# An antibody against the sheet and loops of an HMA domain

An arginine stands out from the sheet of this target, an HMA domain-containing protein from Verrucomicrobiota, amid acidic and hydrophobic neighbours. The binder is an antibody Fv, numbered sequentially along each chain. All structures and changes in binding here are predictions rather than measurements.

Target: MKHHGFDELDLMIPELHDPEQEARAGAALRGISGIESVRFVTGGALVTYRADSVSKDEICHTLRQAGFRASTFQDSFSGATGVSSD

Starting antibody: VH: QVQLVETGGGLVQPGGSLRLSCEASEITLGNLVMTWVRQAPGKGLEWVSLIVGKRFSDLSDSLKGRFTVSRDNSKNTMNLEMNSLRAGDTAVYYCAREVGLRDYYSDVWGQGTTVTVSS VL: AIQLTQSPSSLSASVGDRVTITCQATHDYGSYLNWYQQKPGKAPKLLIYDASKLQTGVPSRFSGSGFGTTFTFTISSLQPEDIATYFCHQDVGSRQIFGPGTKVEIK

Predicted structure:
Amino acid sequence: MKHHGFDELDLMIPELHDPEQEARAGAALRGISGIESVRFVTGGALVTYRADSVSKDEICHTLRQAGFRASTFQDSFSGATGVSSD
Amino acid sequence: QVQLVETGGGLVQPGGSLRLSCEASEITLGNLVMTWVRQAPGKGLEWVSLIVGKRFSDLSDSLKGRFTVSRDNSKNTMNLEMNSLRAGDTAVYYCAREVGLRDYYSDVWGQGTTVTVSS
Amino acid sequence: AIQLTQSPSSLSASVGDRVTITCQATHDYGSYLNWYQQKPGKAPKLLIYDASKLQTGVPSRFSGSGFGTTFTFTISSLQPEDIATYFCHQDVGSRQIFGPGTKVEIK
């Protein structure tokens, strides 16, 4: 069965290198209303969520407060604000 | 009525390479969790790799550097590239779809393809 | 490292017997524990997910229980078609692990 009406968010989270870190990140996200699922991989996560209930920024902020770096692919590819090669 | 079919198995010499494919008859791989699991003769099940959605994959630590998992959404296939093959890679290789969504599971396995690595 | 153990490694029982298999996990992931059946020459088949939930189409003689690190799988009345190897399994996001399996045979 396929669920519709959710947005997907691909996150890069470099600190995710074992299941214990995944459990910590999952615990941090469980407090957010509007997240439907989180699937972890090494270095990242696929999050499905209701955009009318929670924003990408809130998801990333929550992870950062729990001690994880978190960025979307857009953040990873752009030198945001025009920064050239760093 | 999802069916999974593995292909690409065969006999190969140590150091050789093979590419396994898993074709799904009625699903798009881009939004699902797909896995490779292998079983050596007379042994238990061993997880090999998974793909998640359109961007993510993971691979058993012991196989990194030799195996690569990828997807081709235009053909509804998941692929396992196996390089530097060893006798210990001899196994039946299964692909499986896991629907681990909260309220129910759907579990689909292919019939497996046999890889034999011998001189 | 995540590991699962099972006991016993094999057993023989008569038709109608109650069969119990135990799985121990090294890490506490709550109810994240599945049970698979594999008959000779066949692909594995999911029987129990989320420790105790019966997959659709699986006979009610199969059941599971447990939480944390200790889990139990039970066949309430063994049938001839239940000859198989049974595996516990955990999916913890980026990794999956299978237990070593328990062979079940008929006396």

That arginine, target R39, forms a salt bridge with light-chain D91 and lies against heavy-chain V33 and V52. Each mutant is built on the running best and replaces it only if predicted to bind better.

## Around target R39

Heavy-chain V52I enlarges a CDR-H2 valine that touches target R39, V41 and L46. The predicted consequence is weakened binding. No reliable complex emerges, so the cause is uncertain, but the space may be too snug for another carbon.

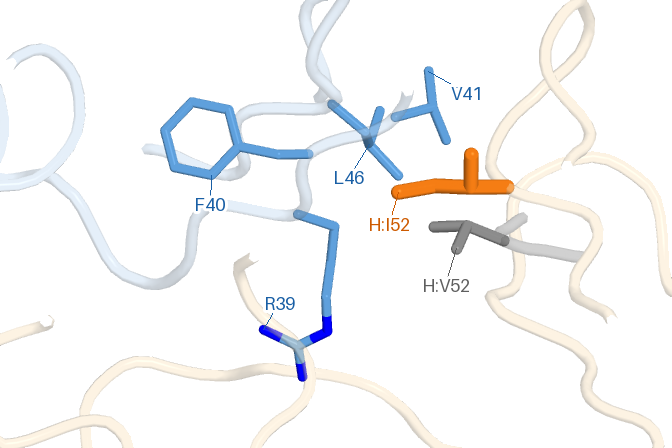
Heavy-chain V52I near target R39, F40, V41 and L46, with the old side chain gray, the new one orange and target residues blue. Only one of the repeated predictions is pictured each time, with dashes for its possible hydrogen bonds; the text goes by what most predictions agree on, which may be fewer bonds.

Heavy-chain G100L adds a side chain to a CDR-H3 glycine with no lasting target contact. Versus the running best, it is predicted to bind better, and is carried forward. The antibody resettles, giving up some light-chain contacts, while L100 meets target R39 and hydrogen-bonds through its backbone to S37. Heavy-chain R102 also pairs backbones with target E36. Replacing flexible glycine may steady the loop along this strand.

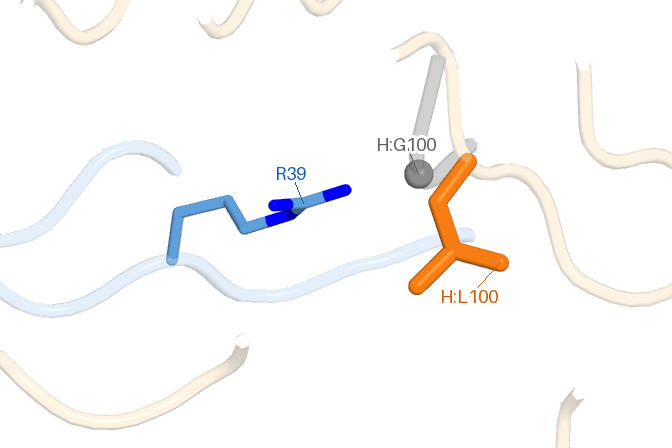
Heavy-chain G100L near target R39, with the old binder laid onto the new pose.

## The helix at target E22 and the face around D10

Light-chain Y29N shortens a CDR-L1 tyrosine that hydrogen-bonds to target E22 and rests against E22 and A23. For this mutant, predicted affinity declines. Asparagine keeps no steady contact and the antibody moves, probably because the shorter side chain cannot reach the helix.

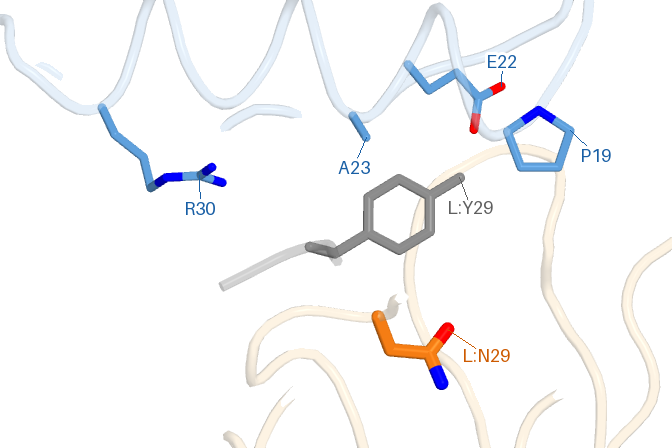
Light-chain Y29N near target P19, E22, A23 and R30.

Heavy-chain F56H changes the CDR-H2 ring covering target D10, V41, G44 and A45. My read of the prediction is a probable loss in affinity. Histidine gains a hydrogen bond to D10 but lets go of A45. A smaller, polar ring likely suits this largely nonpolar patch less well.

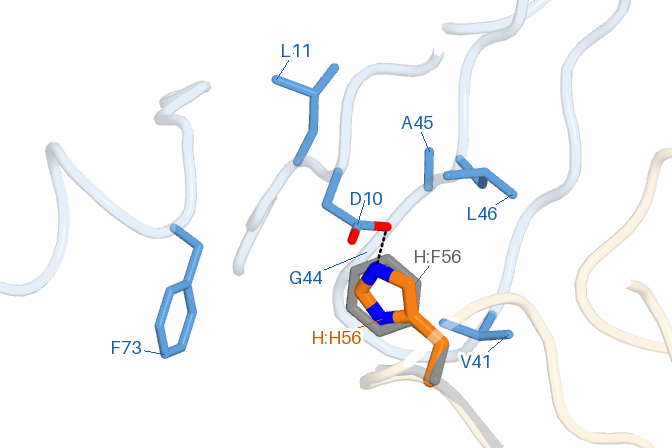
Heavy-chain F56H near target D10, V41, G44 and A45.

Heavy-chain G53N, at a glycine that just grazes target L46, comes paired with light-chain Y29N, which again removes the tyrosine at target E22 and A23. The predicted consequence is greatly weakened binding. The complex cannot be modelled reliably. Y29N alone costs less, which suggests that G53N adds a penalty.

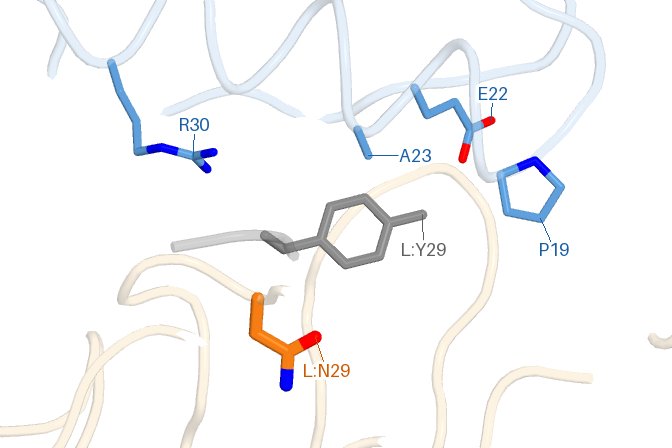
Light-chain Y29N, from the double mutant, near target P19, E22, A23 and R30.

Heavy-chain V52Y puts an aromatic ring where valine meets target R39, V41 and L46. Versus the running best, it is predicted to bind far worse. Again there is no trustworthy structure. Isoleucine costs something and tyrosine much more, consistent with a tight limit on size.

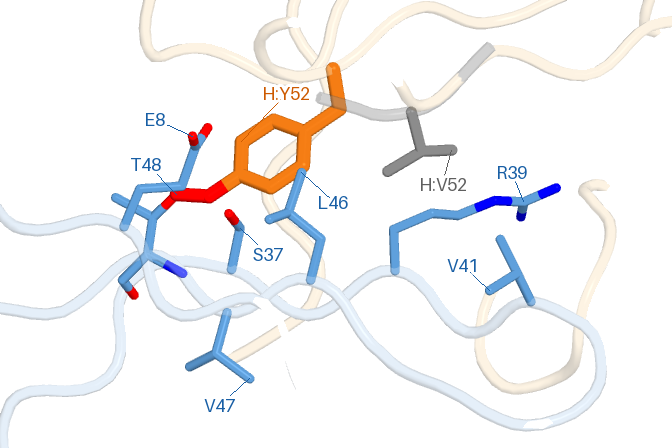
Heavy-chain V52Y near target R39, V41 and L46.

Heavy-chain R55A trims an arginine that touches target D10 and F73 and forms a salt bridge with D10. For this mutant, computed affinity declines. Alanine still touches both, and its backbone bonds to D10, but the antibody shifts and heavy-chain D58 loses its hydrogen bonds to target T42. New contacts nearby apparently cannot make up for the missing charge pair.

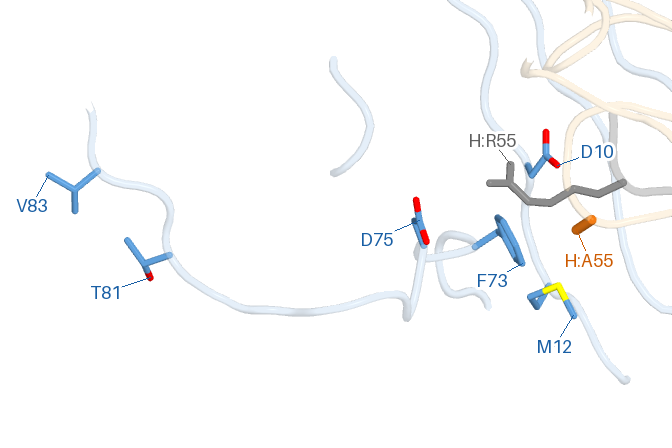
Heavy-chain R55A near target D10, M12 and F73.

## Between the target's L16 loop and F40

Light-chain G93L adds bulk to a CDR-L3 glycine that only brushes target E22 and F40. My read of the prediction is a probable gain in affinity, making this the running best. With the antibody repositioned, leucine contacts target L16, H17, D18, E22, F40 and V41, and its backbone bonds to E22. Filling this recess likely outweighs the lost bonds between heavy-chain D58 and target T42.

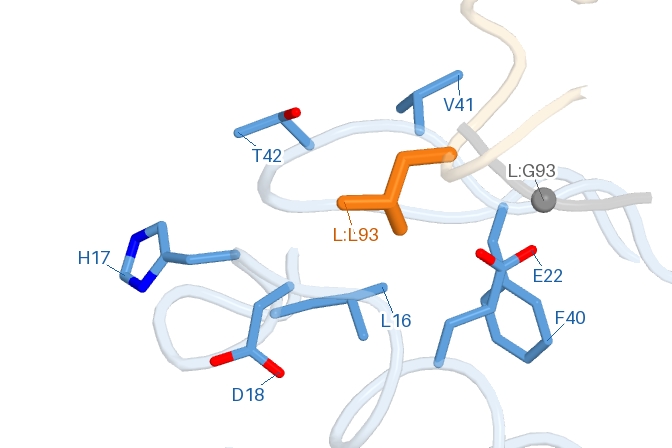
Light-chain G93L near target L16, H17, D18, E22, F40 and V41.

## The heavy-chain loops along the sheet

Heavy-chain V99R introduces a charge at a CDR-H3 position with no steady target contact. The predicted consequence is essentially preserved binding, so valine stays. Arginine finds no partner either, which probably explains the indifference.

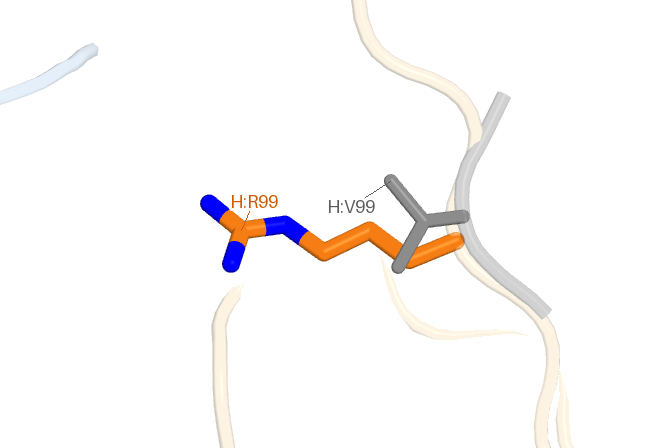
Heavy-chain V99R, with no target residue close enough to be drawn.

Heavy-chain F56M replaces the ring over target D10, V41, G44 and A45 with a flexible chain. Versus the running best, it is predicted to bind far worse. Methionine touches the same residues plus L46, so its own contacts do not explain the drop, although a few others loosen. Taken with histidine, it suggests that this patch prefers a ring both flat and nonpolar.

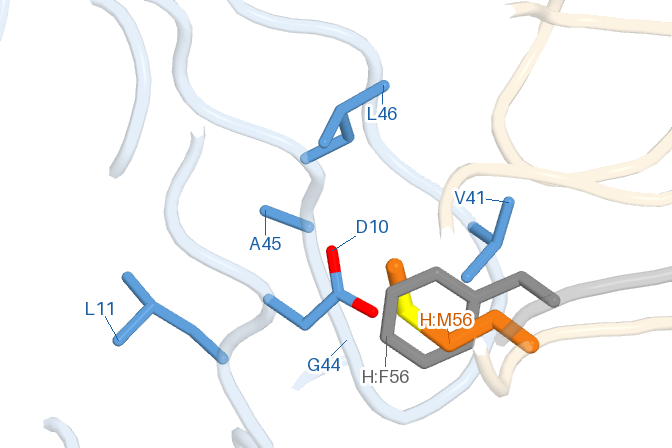
Heavy-chain F56M near target D10, V41, G44, A45 and L46.

Heavy-chain L29N/L100S makes two leucines polar: L29 lies against target F6, and L100 bonds through its backbone to target S37. For this mutant, predicted affinity improves, and both mutations are kept. S100 retains that bond, N29 skims target E8, and heavy-chain G30 gains a backbone hydrogen bond to E8. That bond may help, but neither mutation can take the credit alone.

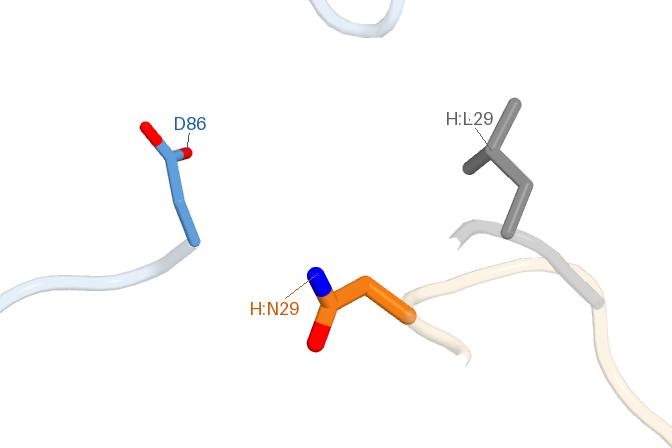
Heavy-chain L29N near target D86, with the old binder laid onto the new pose.

## CDR-L3 beside target P19 and F40

Light-chain V92F enlarges a valine that rests on target P19. My read of the prediction is a probable loss in affinity. Phenylalanine leaves P19 and scarcely reaches target R30, while heavy-chain R102 loses its bonds to the backbone of target I35 and E36. The ring seems to displace the antibody, disturbing distant contacts.

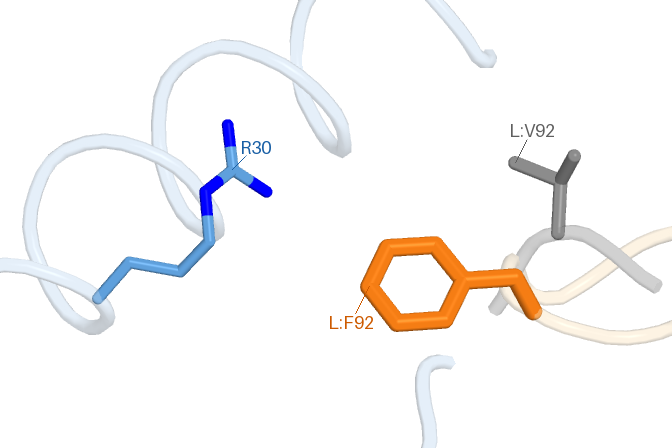
Light-chain V92F near target R30, with the old binder laid onto the new pose.

Light-chain L93G removes the leucine lodged among target L16, H17, D18, E22, F40 and V41. The predicted consequence is greatly weakened binding. Glycine only brushes E22 and F40, and a restored bond from heavy-chain D58 to target T42 does not compensate. This reversal isolates the leucine and supports its role as an anchor.

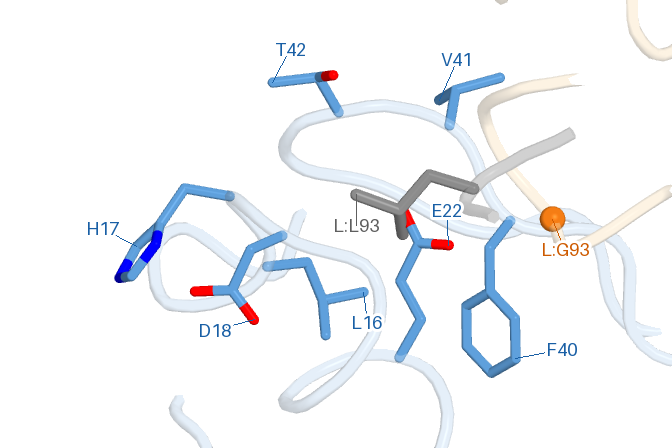
Light-chain L93G near target L16, H17, D18, E22, F40 and V41.

## Across the sheet, from target D10 to R39

Heavy-chain G53N now appears alone, at the glycine grazing target L46. Versus the running best, it is predicted to bind far worse. Asparagine hydrogen-bonds to target D10, but the antibody moves and heavy-chain F56 comes away from target G44 and A45. The loop probably needs glycine's small size or backbone freedom to seat that ring.

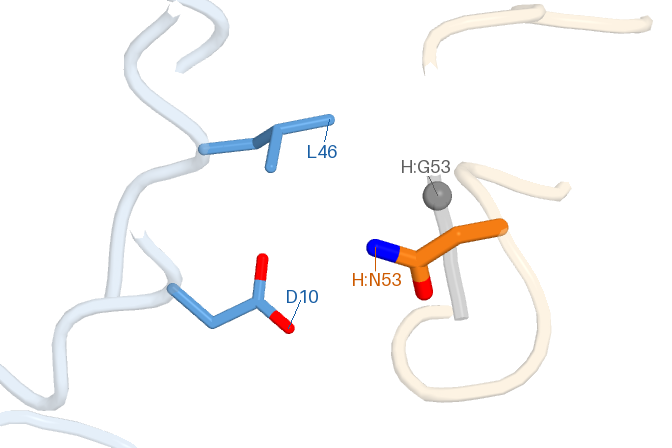
Heavy-chain G53N near target D10 and L46.

Heavy-chain N31R lengthens a CDR-H1 asparagine that touches and hydrogen-bonds to target S37. For this mutant, computed affinity holds about steady, and asparagine stays. Arginine instead touches target T48 and bonds through its backbone to E8, apparently an even exchange.

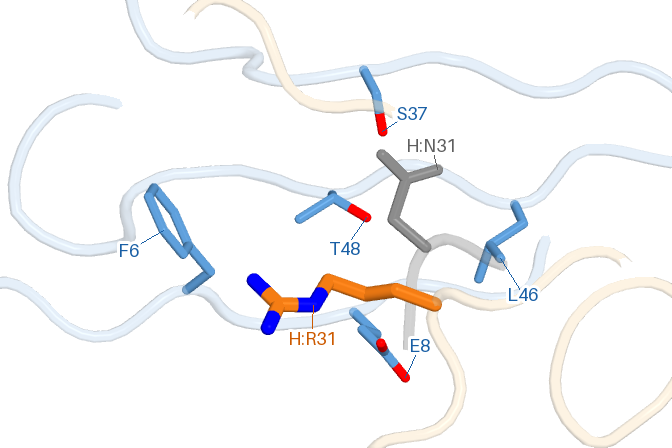
Heavy-chain N31R near target E8, S37 and T48.

Light-chain D91Y removes an aspartate that forms a salt bridge with target R39 but also sits near the like-charged target E22. My read of the prediction is a probable loss in affinity. Tyrosine hardly reaches R39, the antibody shifts, and heavy-chain V52 loses R39 as heavy-chain L101 picks it up. The salt bridge seems worth more than relief from the repulsion.

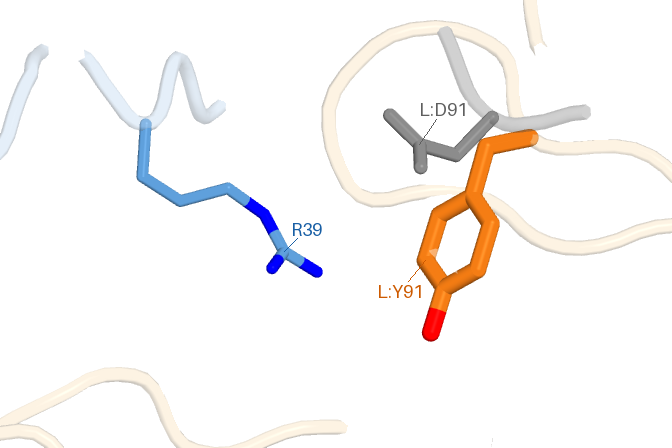
Light-chain D91Y near target R39.

## CDR-H1 and the target's N-terminus

Heavy-chain N29F places a ring where asparagine skims target E8. The predicted consequence is roughly preserved binding, so it is not kept. Phenylalanine reaches target M1 and H3, but contacts with a possibly mobile terminus may be worth little.

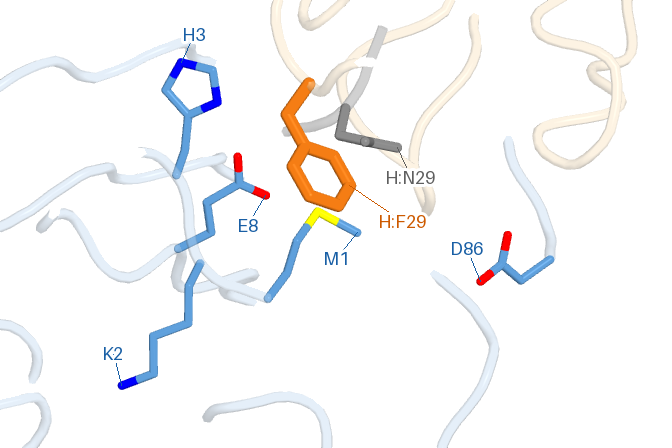
Heavy-chain N29F near target M1, H3 and E8.

Heavy-chain G30R replaces the glycine whose backbone bonds to target E8. Versus the running best, it is predicted to bind about equally well, and glycine stays. Arginine lies against target F6 instead, and heavy-chain R102 regains a bond to the backbone of target I32. These changes appear to cancel.

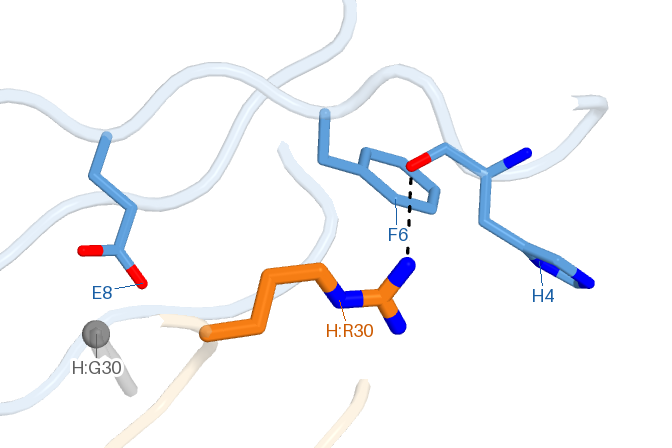
Heavy-chain G30R near target H4, F6 and E8.

## The whole interface

The best design carries heavy-chain L29N/G100S and light-chain G93L. It is predicted to bind far better than the starting antibody, with moderate confidence in the modelled interface.

Final antibody: VH: QVQLVETGGGLVQPGGSLRLSCEASEITNGNLVMTWVRQAPGKGLEWVSLIVGKRFSDLSDSLKGRFTVSRDNSKNTMNLEMNSLRAGDTAVYYCAREVSLRDYYSDVWGQGTTVTVSS VL: AIQLTQSPSSLSASVGDRVTITCQATHDYGSYLNWYQQKPGKAPKLLIYDASKLQTGVPSRFSGSGFGTTFTFTISSLQPEDIATYFCHQDVLSRQIFGPGTKVEIK

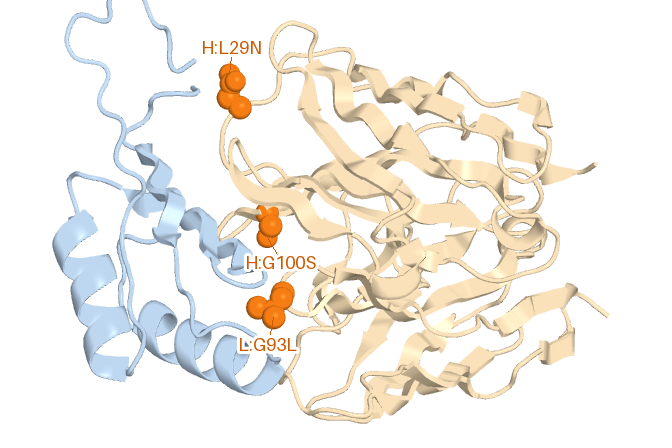
The final complex, with the target pale blue, the binder pale orange and side chains that differ from the start as orange spheres.

The predictions favor a hydrophobic anchor, light-chain L93, between the target's L16 loop and F40, and a flat nonpolar ring, heavy-chain F56, over target V41, G44 and A45. They favor opposite charges at two spots: light-chain D91 against target R39, which heavy-chain E98 also pairs with, and heavy-chain R55 against target D10. Light-chain Y29 supplies reach to the helix at target P19. Along target I35 to S37, the modelled grip relies on hydrogen bonds from the CDR-H3 backbone and R102, with leucine or serine at heavy-chain position 100 both bonding to S37.

The predictions argue against enlarging heavy-chain V52, heavy-chain G53 or light-chain V92, and against buying a hydrogen bond to target D10 at the expense of the ring's fit. Larger side chains at heavy-chain positions 29, 30, 31 and 99 bring no clear predicted benefit.